Substitutions in a helical minibinder against acyl-coenzyme A thioesterase 13

The site on acyl-coenzyme A thioesterase 13 from Acytosteliaceae posed a problem of mixed chemistry. Its strands and adjoining loops placed aliphatic and aromatic side chains among lysines, aspartates and asparagines, so a binder had to cover nonpolar surface without stranding polar groups away from water. A script made substitutions in a 71-residue minibinder, and each variant was compared with the best design up to that point, called the current lead. All structures and effects described here were predicted by a model, and none was checked by experiment.

Target sequence, possibly one domain of the protein: MSKPQNIKEKEEALFKLLDQWKGLTGFDSVMFKYLKMESIDHEKNSIIMSMTVPQELCNVLSTLHGGAMATLVDIVSSIAIISTDPSNMPPSVSVDLSISYAATAPLGETITIESLVYKIGKNLAFSDTTIYNSKKKKITQKHKDKIFANT

Starting binder sequence: GEEEMRKMIREMMAFTESEIAKAKIAKPLAKEELAGAGGEDAEFYRNIIQRWQQNIDENEAMLEFLRELLS

Modelled complex:
Amino acid sequence: MSKPQNIKEKEEALFKLLDQWKGLTGFDSVMFKYLKMESIDHEKNSIIMSMTVPQELCNVLSTLHGGAMATLVDIVSSIAIISTDPSNMPPSVSVDLSISYAATAPLGETITIESLVYKIGKNLAFSDTTIYNSKKKKITQKHKDKIFANT
Amino acid sequence: GEEEMRKMIREMMAFTESEIAKAKIAKPLAKEELAGAGGEDAEFYRNIIQRWQQNIDENEAMLEFLRELLS
């Protein structure tokens, strides 16, 4: 089924921004190298992304590092919020980041990261982001509060 | 050593100041949202404002403690 024109424009704007972010250096650029967009649900304001866990993001036990999980949650939630209005969403700053860890994932496992934006205000947005292992079991969950950068 | 401990304290102060600054920017925005909200949305923003004010208060107290350690 073809997408409505305004949806096509939103997706074009989002992927243009993601391409710009892939050109950045530093820790965030490592995440973008391995992240893949799986779906965008414009009605529910949710996205699903995936990653095959690379060596660069593992601790000494060859499992996904807790800091990498926190960074993935931050990045994917930001992408979810931007995806609701990519042409008009400024860069965001995280105010409150709360993460619960249940497990981790080993090197080479494919994980999925789902993010749902459940509150959008004029200058604030809020999302729930969850990482699942390859067996669809939760390995983390968090609420994330974002402030739009034009403030 | 003492110099390494003082460096760590200064880094904690810088982080604490950054958290205060972010919450002080966010809180007026939440008040603006609350002014236009009713029902459950108003309760949500009241709780957020209270949480962020508590974070400011706790971090300002931490900052004072850290200043005492350097004096």

The starting design could not be placed on the target with confidence. Substitutions below always refer to the binder.

Round 1. E32K/F44G was predicted to bind more weakly than the starting design. The first substitution reversed a charge on helix 1, and the second removed an aromatic side chain from helix 2. Glycine tends to destabilize helices, which may have contributed, but neither design had a reliable binding mode from which to read contacts. The starting design remained the current lead.

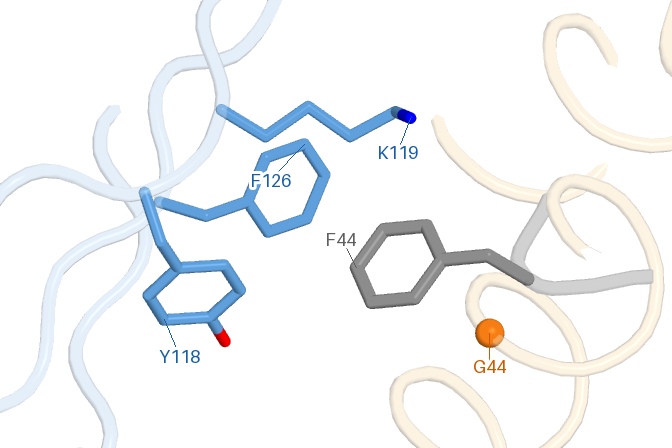
F44G near target Tyr118, Lys119 and Phe126, with the old side chain in gray, the new one in orange and target residues in blue. In every panel, a dashed line is a polar contact in that particular model; the text counts only contacts that most of the models share.

Round 2. The predicted effect of W52L was positive. The binder now took up a defined position, with Leu52 on helix 2 resting against target Leu97. Leucine kept the position hydrophobic while removing much of its bulk, so the large indole may have prevented the helix from settling against the target. This variant became the current lead.

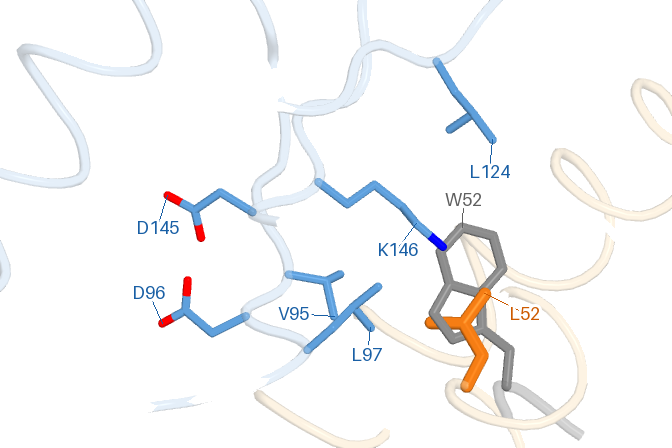
W52L beside target Val95, Asp96, Leu97, Leu124, Asp145 and Lys146.

Round 3. E33T/R51M made binding far less likely, by the model. In the current lead, Glu33 on helix 1 lay against target Gly121, Lys122 and Leu124 and hydrogen-bonded to the backbone of Lys122 and Asn123, while Arg51 on helix 2 leaned on target Leu97. The variant had no dependable placement. Threonine is short and poorly suited to helices, and methionine lacks arginine's charge. Either could have been responsible, and both were discarded.

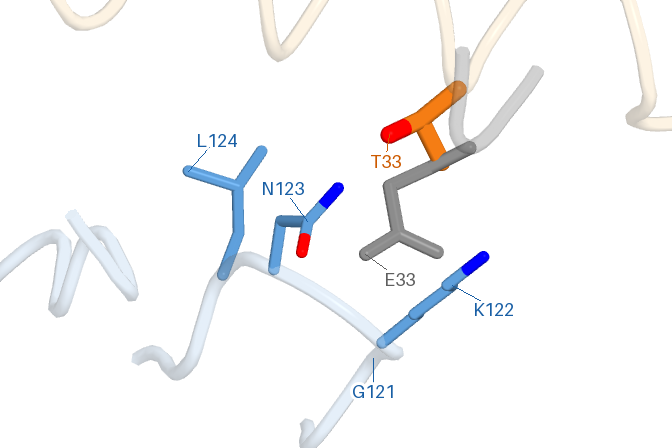
E33T beside target Gly121, Lys122, Asn123 and Leu124.

Round 4. With F15V/N55F, the binder was predicted to bind more tightly. Asn55 on helix 2 had only grazed target Asp96, whereas Phe55 covered Val95 and Leu97. An aromatic ring over two aliphatic side chains offered a plausible source of the gain. Position 15 on helix 1 made no lasting target contact with either residue, although an effect through the binder's own fold could not be excluded. Both substitutions were carried forward.

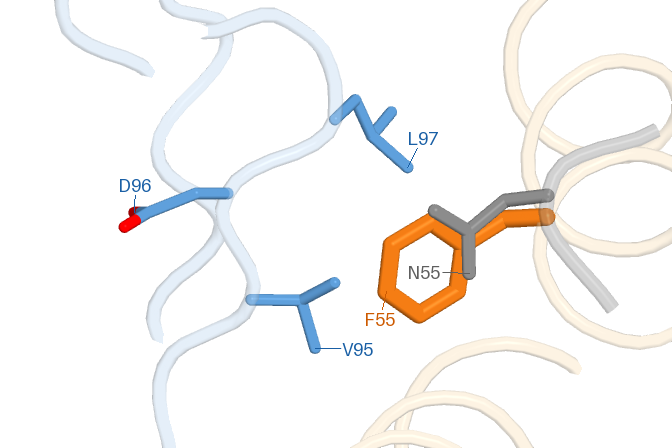
N55F beside target Val95, Asp96 and Leu97.

Round 5. Y45F/L52Y/F55L, all on helix 2, had a negative predicted effect. Tyr45 had touched target Lys119 and Phe126, but Phe45 kept only Phe126. Tyr52 met Val95 in place of the Leu97 and Ile147 that leucine had reached, and Leu55 merely brushed Val95 and Asp96. Other contacts also disappeared: binder Leu29 with target Ala149, Glu33 with Leu124, and the salt bridge from Arg51 to Asp145. These scattered losses suggested that the binder had shifted, though no single substitution could be blamed. The current lead was retained.

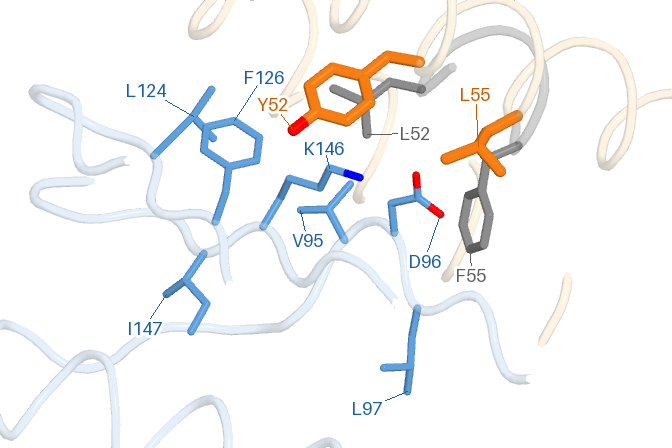
L52Y/F55L among target Val95, Asp96, Leu97, Leu124, Phe126, Lys146 and Ile147.

Round 6. The model judged E33M more likely to bind. Glu33 had lain against target Gly121, Lys122 and Leu124, with hydrogen bonds to the backbone of Lys122, Asn123 and Leu124. Met33 touched only Gly121, and binder Leu52 also lost its contact with target Leu97. The contacts therefore did not explain the gain. One possibility was that burying a carboxylate against the loop had cost more than its hydrogen bonds returned, a penalty that neutral methionine would avoid. Met33 entered the current lead.

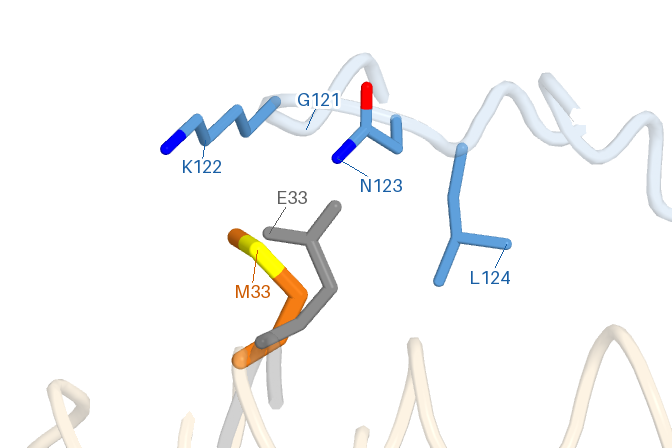
E33M next to target Gly121, Lys122, Asn123 and Leu124.

Round 7. L29Y/N47E/D57E was predicted to bind much more weakly. Leu29 on helix 1 had rested on target Asn123 and Leu124. Tyr29 kept both contacts, extended to Ala149 and Asn150, and formed a hydrogen bond to the Asn150 backbone. Positions 47 and 57 on helix 2 had no persistent target contact before or after. The visible interface thus grew while the prediction worsened, leaving the cause unclear. None of the three was kept.

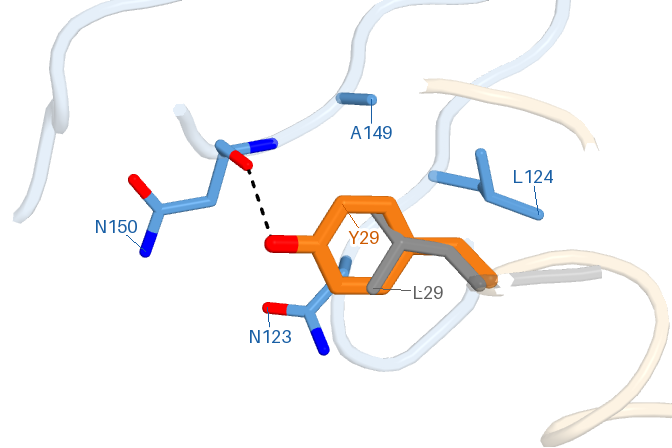
L29Y beside target Asn123, Leu124, Ala149 and Asn150.

Round 8. For L29F/R51E, the predicted effect was strongly negative. Leu29 had contacted target Asn123 and Leu124, and Arg51 had lain against Leu97 and Asp145, forming a salt bridge with the latter. The model could no longer position the binder reliably. Glutamate at 51 would have replaced an attractive charge pair with a repulsive one, a reasonable explanation, but the bulkier Phe29 may also have interfered. The current lead stood.

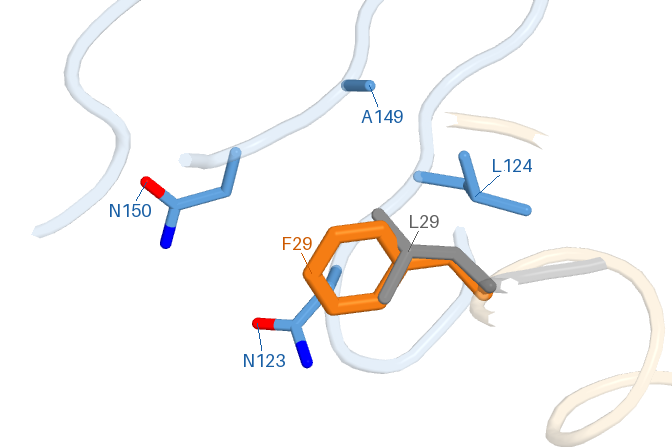
L29F, with the variant overlaid on the earlier design's pose, near target Asn123, Leu124, Ala149 and Asn150.

Round 9. L29Y alone was less likely to bind, by the model. As in round 7, tyrosine added target Ala149, Asn150 and the backbone hydrogen bond to leucine's contacts with Asn123 and Leu124. The extra contacts did not translate into a predicted benefit, perhaps because accommodating the ring carried a cost of its own. The setback was smaller than in round 7, implying that N47E, D57E or both had added to that loss. Leu29 stayed in the current lead.

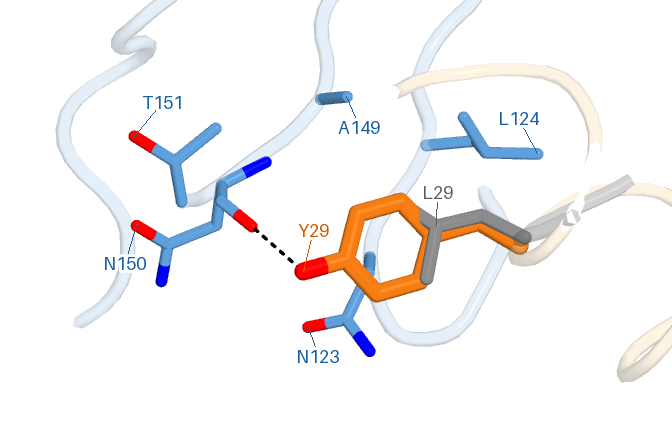
L29Y among target Asn123, Leu124, Ala149, Asn150 and Thr151.

Round 10. E17K left predicted binding essentially unchanged. Neither glutamate nor lysine at this helix 1 position engaged the target in a sustained way, consistent with a position that could accept either charge. The substitution was not adopted.

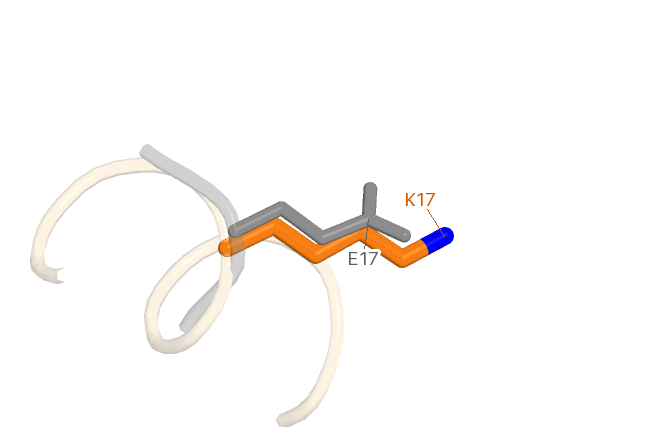
E17K, with no target residue close enough to be drawn.

Round 11. Much weaker binding was predicted for I48L. Ile48 on helix 2 had pressed against target Phe126, and with leucine the binder lost its defined placement. The two residues are isomers of similar hydrophobicity, so the result pointed to shape. Isoleucine branches closer to the backbone, which may have been needed to fit against the ring or to support neighboring binder side chains. Ile48 was retained.

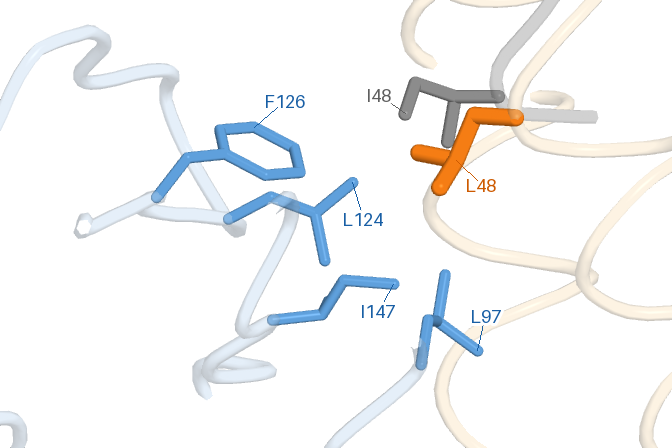
I48L among target Leu97, Leu124, Phe126 and Ile147.

Round 12. L29Y/Q50V/N59K was predicted to bind more tightly. Tyr29 again reached beyond target Asn123 and Leu124 to Ala149 and Asn150, hydrogen-bonding to the Asn150 backbone. Positions 50 and 59 on helix 2 made no steady contact with the target in either design. Binder Lys22 lost a hydrogen bond to the backbone of target Ser94, and binder Ile25 lost contact with Thr151. Because L29Y alone had been unfavorable, the gain evidently required Q50V, N59K or both. They may have acted through the binder's conformation or charge, but the contacts did not show how. All three were carried forward.

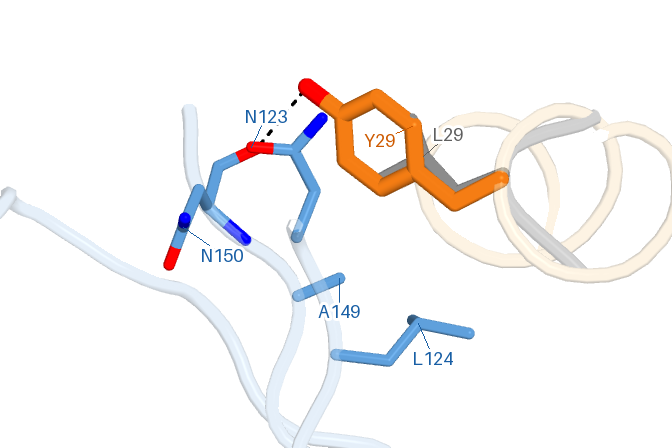
L29Y next to target Asn123, Leu124, Ala149 and Asn150.

Round 13. K22Y had a large negative predicted effect. Lys22 on helix 1 had rested against target Val93, whereas the variant found no convincing position. Lysine can lay its flexible hydrocarbon stem on a valine while leaving its charge in water, and a rigid ring probably could not follow the same path. The current lead kept Lys22.

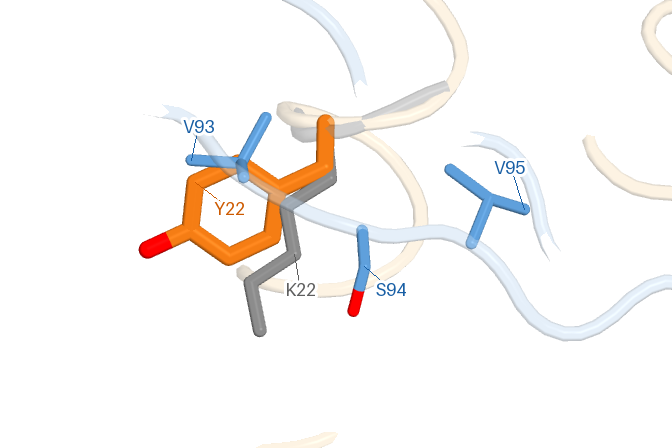
K22Y, with the variant overlaid on the earlier design's pose, near target Val93, Ser94 and Val95.

Round 14. By the model, A26Y was far less likely to bind. Ala26 on helix 1 had made only glancing contact with target Leu124, Ile147 and Ala149, and tyrosine left the binding mode undefined. The light contact had apparently not signaled much spare room: a methyl group fitted, but a phenol ring probably forced the helix away. The substitution was dropped.

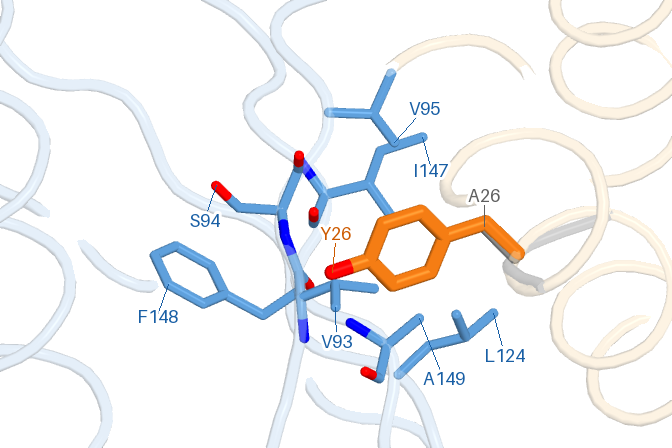
A26Y, with the variant overlaid on the earlier design's pose, near target Val93, Ser94, Val95, Leu124, Ile147, Phe148 and Ala149.

Round 15. The predicted effect of F55Y was neutral. Tyr55 covered target Val95 and Leu97 just as Phe55 had, suggesting that the ring supplied the useful contact and that the hydroxyl was simply tolerated. Phe55 remained in the current lead.

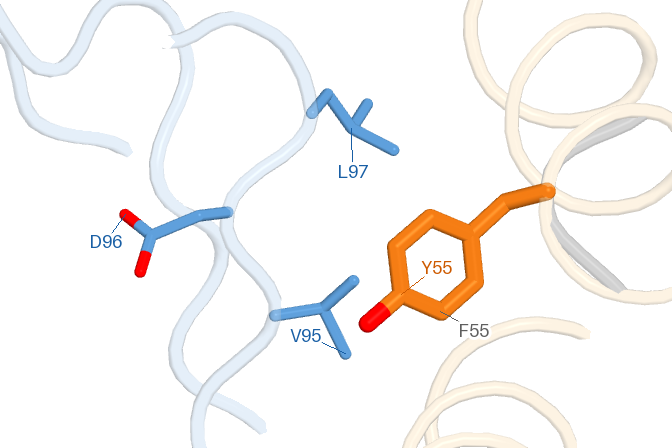
F55Y beside target Val95, Asp96 and Leu97.

Round 16. E32A/F44Y/L52K was expected to bind much more weakly. In the current lead, Glu32 skimmed target Asn123, Phe44 lay against Tyr118, Lys119 and Phe126, and Leu52 touched Ile147. The variant could not be placed with confidence. Putting a charged lysine against a hydrophobic partner was the most obvious liability, but the new hydroxyl at 44 and the loss of Glu32 were not tested separately. The variant was set aside.

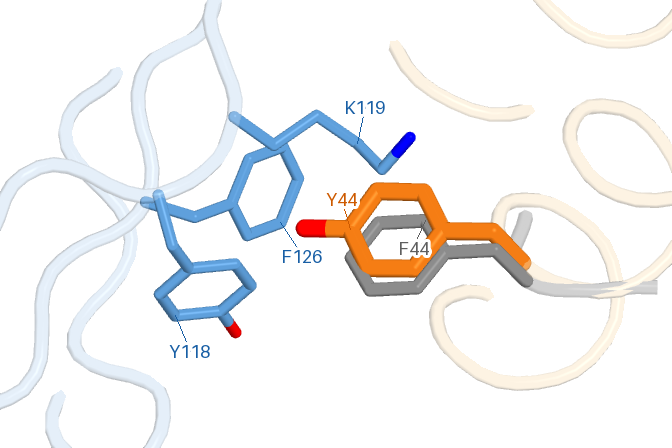
F44Y, with the variant overlaid on the earlier design's pose, near target Tyr118, Lys119 and Phe126.

The best design overall came from round 12 and carried F15V/L29Y/M33 in place of Glu33 on helix 1 and Q50V/W52L/N55F/N59K on helix 2. It was predicted to bind far more tightly than the starting design, through a confidently modelled interface.

Final binder sequence: GEEEMRKMIREMMAVTESEIAKAKIAKPYAKEMLAGAGGEDAEFYRNIIVRLQQFIDEKEAMLEFLRELLS

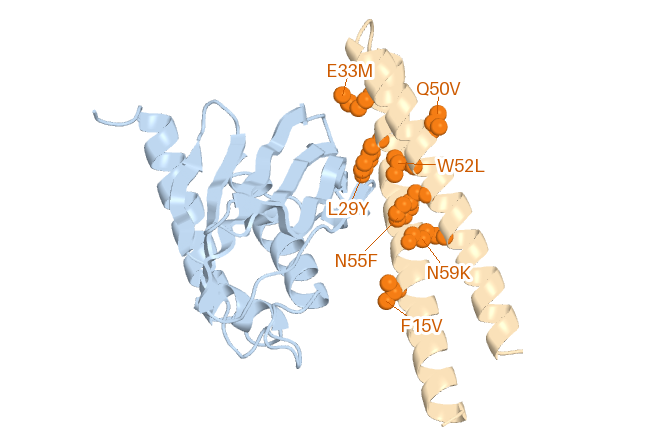
The final complex, with the target in pale blue, the binder in pale orange and side chains that differ from the start as orange spheres.

The predictions favored a hydrophobic stripe on helix 2, bordered by complementary charges. Binder Phe44 and Tyr45 met target Lys119 and Phe126, Ile48 met Phe126 and Ile147, Leu52 met Ile147, and Phe55 covered Val95 and Leu97. Position 48 preferred isoleucine to leucine, position 52 preferred leucine to tryptophan, and position 55 accepted either phenylalanine or tyrosine. Binder Asp41 and Arg51 formed salt bridges with target Lys119 and Asp145, respectively, although neither was varied alone.

On helix 1, binder Lys22 and Ile25 rested on target Val93, and the model favored slender lysine at 22, small alanine at 26 and neutral methionine at 33, beside target Gly121 and Lys122. Tyr29 reached the target's Asn150 backbone but was part of an improvement only alongside Q50V/N59K. The predictions argued against bulky rings at 22, 26 and 52 and, less directly, against a charge at 52 or the loss of Arg51. Additional contacts or hydrogen bonds did not by themselves ensure tighter predicted binding.